Reading mutations in a minibinder against a CENP-V/GFA domain-containing protein

The starting design is a 72-residue helical minibinder: GDEELRRRAERLIRKIREIVERDNVGNEVYPNILAHKFSQLIMIAKRIGDPEIIRMLRELIERLEERLEELQ

Its target is a CENP-V/GFA domain-containing protein: MPLIASCHCGATKIQAPVPTSATECNCTYCARTGAVWAYYKPGEMQMLSQEGEATYSASEAGNLHHFCGRCGMQTWGESPDWASVYNVDGTPKPGFEAGSFPSARIHALNLRLVDDLDWSAIAVEKVDGRNSW

All structures and binding outcomes here come from computation, not measurement.

The binder's second helix supplies most of the interface, lying along the target from Trp82 to Gly90. Its third helix reaches target Val88 and Asp89, while its first helix and the following loop meet target Glu125, Lys126 and Asp128. Below, residues belong to the binder unless identified as the target's. The starting design is the first running best, and mutations carry forward only when a mutant improves on it.

Is the mutant combining lysine 37 to leucine, alanine 45 to proline and glutamine 72 to arginine an upgrade or a downgrade? A large predicted downgrade, with no reliable placement on the target. Lys37 only grazes target Ser132 and Trp133, and the other two make no lasting contact. Proline may disrupt the second helix, though its effect is not isolated.

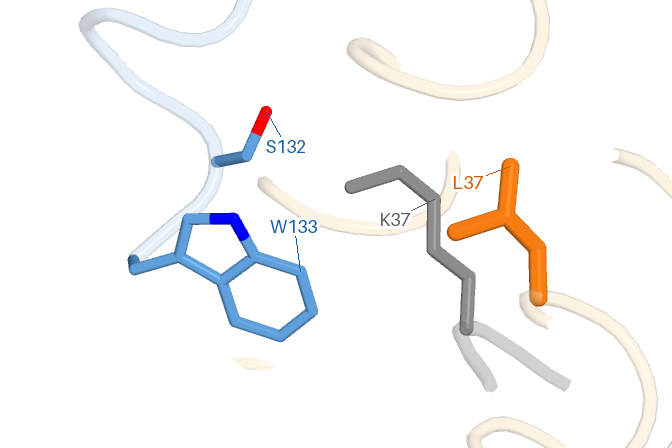
Lysine 37 to leucine, overlaid on the earlier pose, with the old side chain gray, the new one orange and target Ser132 and Trp133 blue. The close-ups each come from a single predicted structure, whose polar contacts are dashed; only those that persist from model to model count as bonds in the text.

Weaker or stronger: the binder with asparagine 32 to tyrosine? Much weaker, by prediction. From the second helix, Asn32 hydrogen-bonds to the backbone of target Trp82 and Ala83. The mutant finds no convincing binding mode, probably because a bulky ring cannot reproduce that close polar fit.

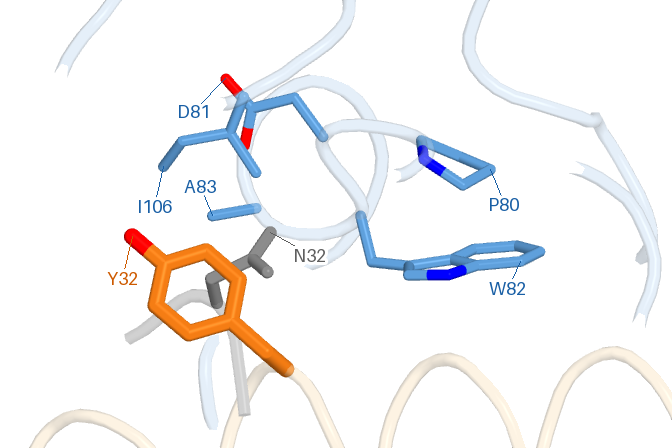
Asparagine 32 to tyrosine, near target Asp81, Trp82, Ala83 and Ile106.

Do glutamate 18 to lysine, asparagine 27 to leucine and isoleucine 61 to leucine give a stronger binder, a weaker binder or no change? A far weaker binder is predicted, with an uncertain pose. Originally, Glu18 and Asn27 only brush the target, while Ile61 rests against target Asp89. These modest contacts do not explain the loss.

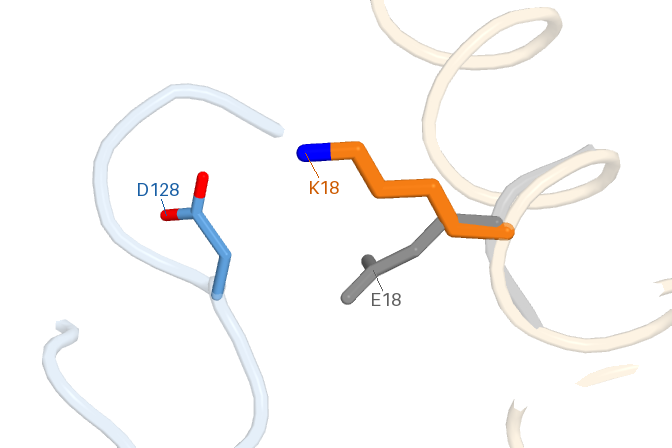
Glutamate 18 to lysine, overlaid on the earlier pose beside target Asp128.

How does isoleucine 61 to glutamine compare with the running best? It is predicted to outperform it. On the third helix, Ile61 merely leans on target Asp89, whereas Gln61 hydrogen-bonds to that residue's backbone. An amide seems better suited to this polar loop, and the mutation is carried forward.

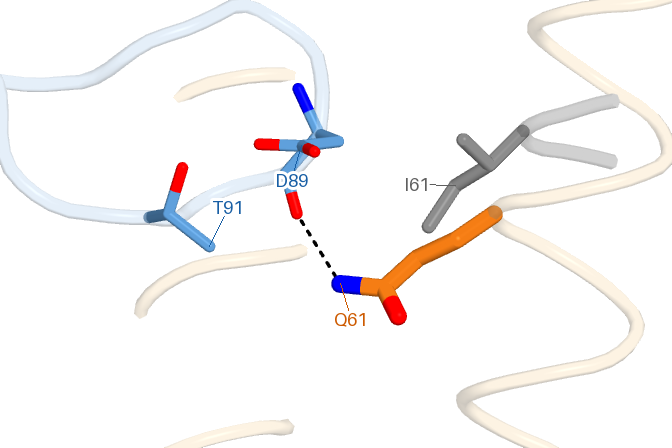
Isoleucine 61 to glutamine, with target Asp89 and Thr91.

Could arginine 22 to lysine with proline 31 to glutamine boost binding? Yes, predicted binding rises greatly, and both are kept. Lys22 retains arginine's salt bridge to target Asp128 and packs against it, but drops a hydrogen bond to target Ser132. Gln31 settles against target Val88, which proline hardly reaches. Removing proline may also steady the second helix, but neither mutation can take sole credit.

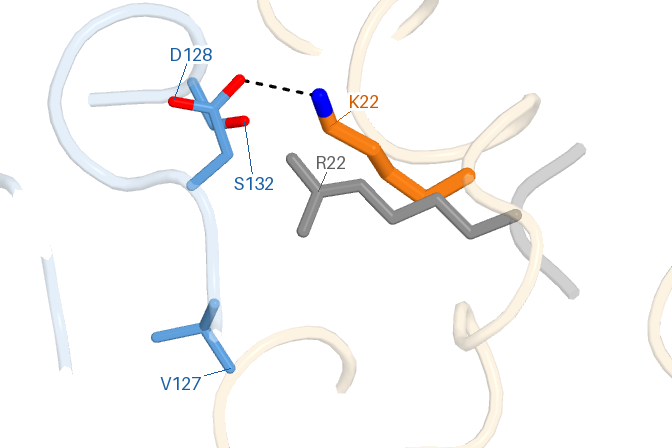
Arginine 22 to lysine, with target Val127, Asp128 and Ser132.

Do glutamate 18 to lysine, asparagine 27 to histidine and phenylalanine 38 to tyrosine together hurt or help? They hurt predicted binding. In the running best, loop residue Asn27 now hydrogen-bonds to target Glu125; histidine keeps contact but loses the bond. Lys18 largely gives up glutamate's contact with target Asn131, while Tyr38, like phenylalanine, lies against target Asp89. Either lost interaction could contribute.

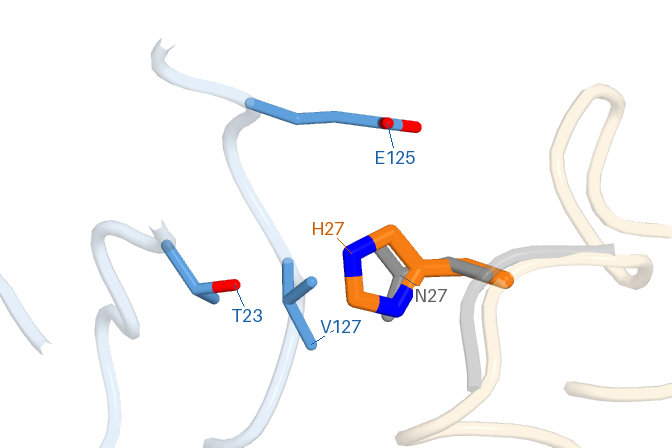
Asparagine 27 to histidine, with target Thr23, Glu125 and Val127.

Is asparagine 27 to lysine with histidine 36 to methionine an upgrade or a downgrade? A steep downgrade in modelled binding. Lys27 trades the hydrogen bond to target Glu125 for a salt bridge, and Met36 keeps contact with target Trp82 while adding target Trp133. These look favorable, so the cost may lie elsewhere: Asn24 loses its bond to the backbone of target Lys126, and Val29 leaves target Tyr39.

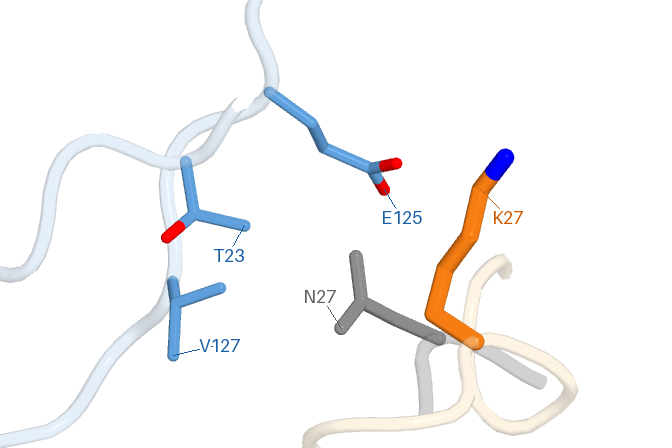
Asparagine 27 to lysine, with target Thr23, Glu125 and Val127.

Weaker or stronger: the binder with asparagine 32 to methionine and phenylalanine 38 to lysine? Far weaker, as computed. Met32 touches target Tyr39 but forfeits asparagine's hydrogen bonds to the target backbone at Pro80, Trp82 and Ala83. Lys38 exchanges packing against target Asp89 for a bond to the backbone of target Val88. The missing amide is a plausible cause, echoing the tyrosine mutant at position 32.

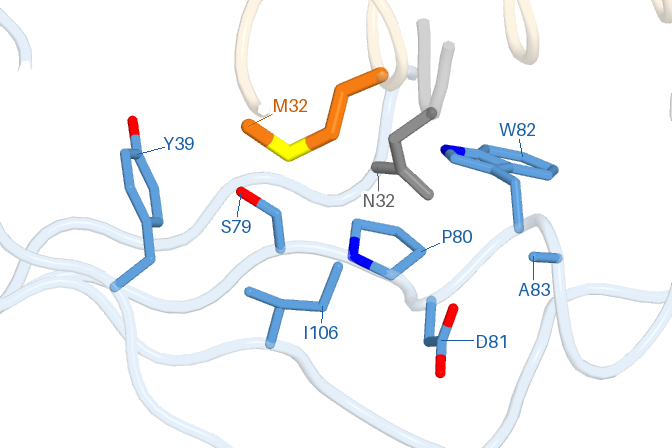
Asparagine 32 to methionine, among target Tyr39, Pro80, Trp82 and Ala83.

Where does lysine 22 to serine belong: stronger binder, weaker binder or no change? It is predicted to be a much weaker binder. Serine makes no persistent contact, so the salt bridge to target Asp128 disappears, and nearby Asn24 and Asn27 lose contacts too. In this design, a long positive side chain probably helps hold the adjoining loop against the acidic patch.

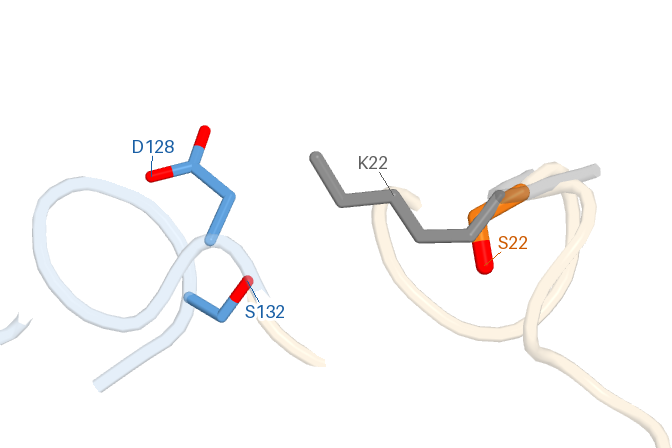
Lysine 22 to serine, with target Asp128 and Ser132.

How does the mutant with alanine 35 to phenylalanine, serine 39 to threonine and isoleucine 42 to glutamine fare? It is expected to fall far short of the running best. Phe35 meets target Trp82 and Tyr86 just as alanine does, but positions 39 and 42 go from packing against the target loop around Gly90 to skimming it. Added bulk may prop the second helix away.

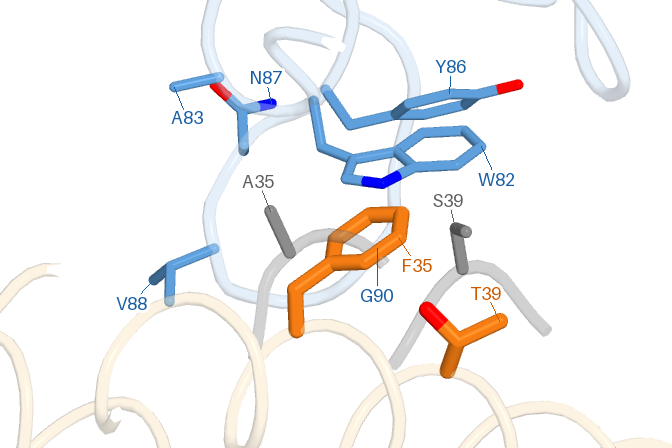
Alanine 35 to phenylalanine and serine 39 to threonine, near target Trp82, Tyr86 and Gly90.

Could glutamate 18 to leucine, lysine 37 to aspartate and phenylalanine 38 to lysine raise affinity? No, predicted affinity drops sharply, and no trustworthy pose emerges. Beforehand, Glu18 contacts target Asn131, Lys37 grazes the target's end, and Phe38 covers target Asp89. Losing the ring may matter, but the three effects cannot be separated.

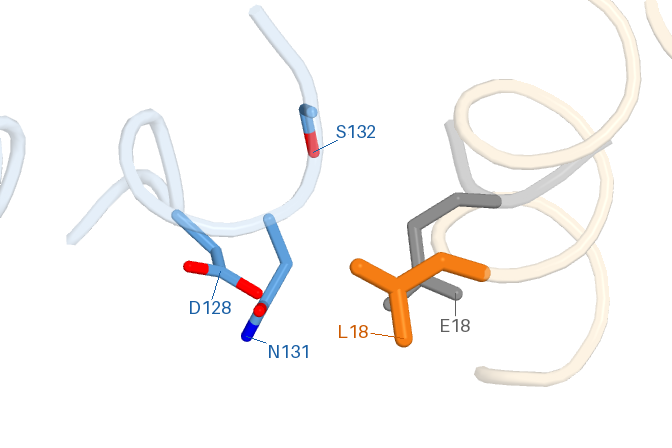
Glutamate 18 to leucine, overlaid on the earlier pose near target Asp128, Asn131 and Ser132.

Are isoleucine 33 to tryptophan, alanine 35 to phenylalanine and isoleucine 42 to aspartate an upgrade or a downgrade? A major predicted downgrade. Trp33 stays against target Trp133 and Phe35 touches more of the target than alanine does, but Asp42 loses target Thr91 and Asn24 releases target Glu125. The large rings may shift the binder, so extra contact need not mean a better fit.

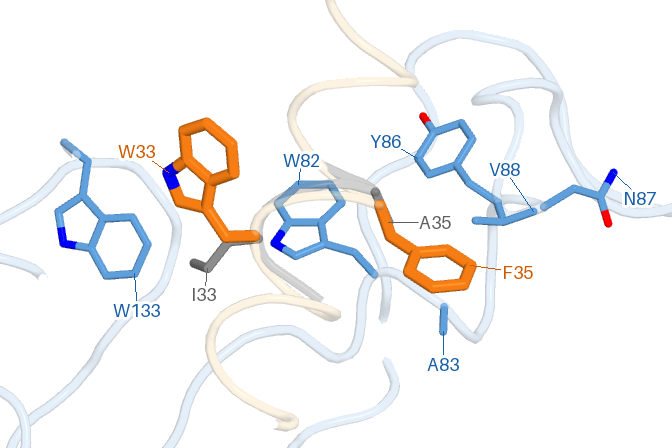
Alanine 35 to phenylalanine and isoleucine 33 to tryptophan, near target Trp82, Tyr86 and Trp133.

Weaker or stronger: the binder with isoleucine 33 to methionine and phenylalanine 38 to lysine? Much weaker in the prediction. Met33 adds target Ser132 to the existing contact with target Trp133, and Lys38 still lies against target Asp89, without forming a salt bridge. Asn24 again loses target Glu125. Flexible lysine may be a poor substitute for the ring, though it is never tested alone.

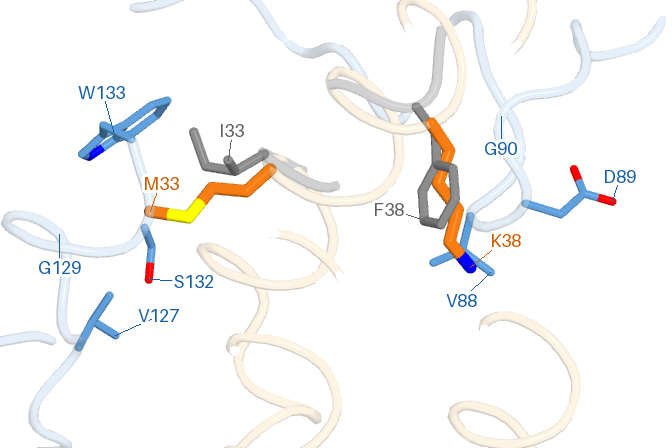
Isoleucine 33 to methionine and phenylalanine 38 to lysine, near target Asp89, Ser132 and Trp133.

Does lysine 37 to leucine with leucine 64 to tyrosine hurt or help? It hurts modelled binding. Leu37 sits more firmly against target Trp133 than lysine does, but Tyr64 on the third helix retains only target Val88, where leucine also reaches target Asp89. Asn24 and Asn27 also lose packing against target Glu125, and these losses may outweigh the gain.

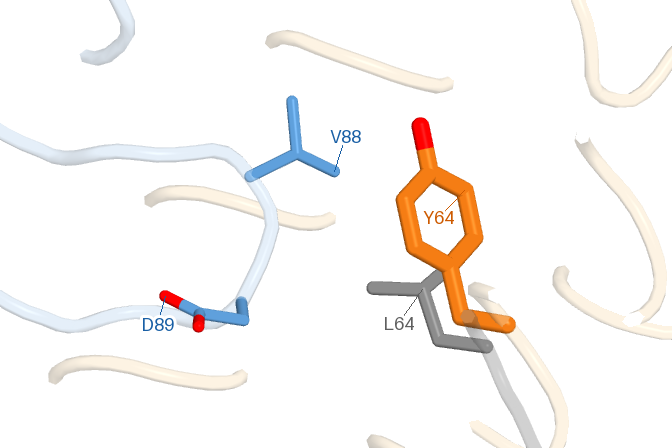
Leucine 64 to tyrosine, with target Val88 and Asp89.

Do glutamate 18 to histidine, aspartate 23 to glutamine and isoleucine 33 to serine give a stronger binder, a weaker binder or no change? A stronger binder is predicted, and all three carry forward. On the first helix, Glu18 puts a negative charge beside target Asp128; His18 hydrogen-bonds to it instead and rests against target Asn131 and Ser132. Gln23 makes glancing contact where aspartate has no steady partner, and Ser33 stays against target Trp133. Relief of charge repulsion may explain the shared gain, even though Lys22 loses its salt bridge.

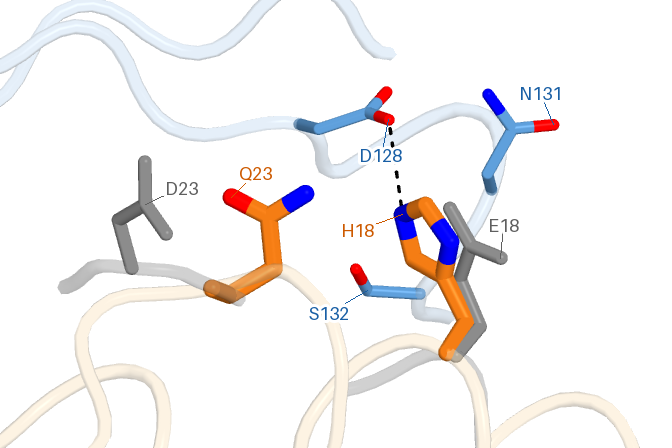
Glutamate 18 to histidine and aspartate 23 to glutamine, with target Asp128, Asn131 and Ser132.

How does asparagine 27 to arginine compare with the running best? It is predicted to do far worse, with no dependable pose. Asn27 hydrogen-bonds to target Glu125, and although arginine offers a complementary charge, this loop position seems to prefer a compact amide.

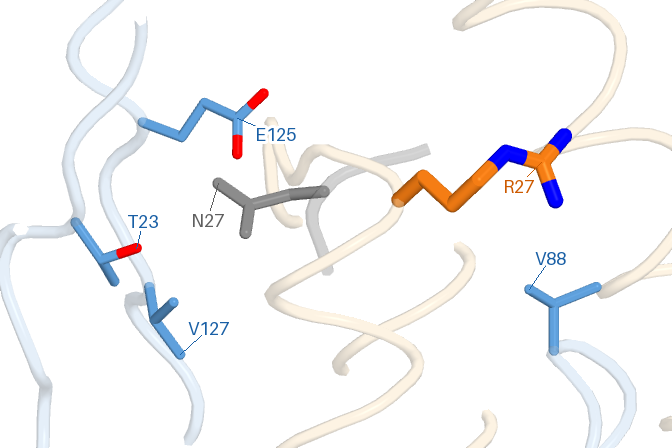
Asparagine 27 to arginine, with target Thr23, Val88, Glu125 and Val127.

The best design overall is the mutant that introduces His18, Gln23 and Ser33 while inheriting Lys22, Gln31 and Gln61. It is predicted to bind far better than the start, with a confidently modelled interface.

Its sequence is: GDEELRRRAERLIRKIRHIVEKQNVGNEVYQNSLAHKFSQLIMIAKRIGDPEIIRMLRELQERLEERLEELQ

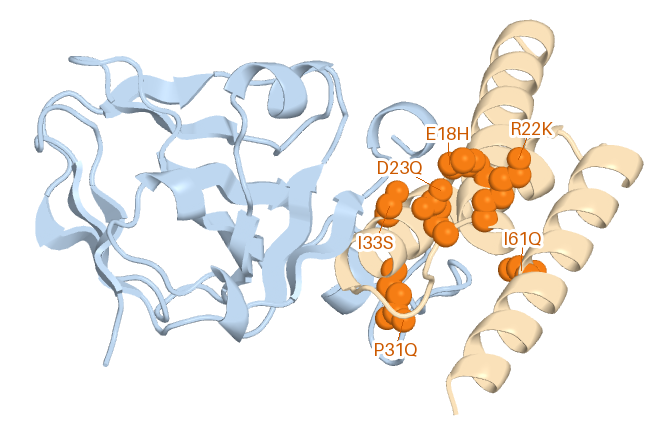
The final complex, with the target pale blue, the binder pale orange and side chains that differ from the start as orange spheres.

The predictions favor a second helix fitted closely along target Trp82 to Thr91. Asn32 supplies an amide for the target backbone, with small residues at 35 and 39 and hydrophobic ones at 38 and 42, although evidence for those four comes only from combined mutations. Around target Val88 and Asp89, the favored design packs Gln31 and Leu64 and offers a hydrogen bond from Gln61.

Near target Glu125 and Asp128, the predictions favor compact hydrogen-bonding residues at 24 and 27, lysine over serine at 22, and probably histidine over an acid at 18. They argue against replacing Asn27 or Asn32 and, less directly, against bulk at 35, lysine at 38 or proline at 45. Adding a positive charge near this target's acids is not enough; the side chain apparently has to fit as well.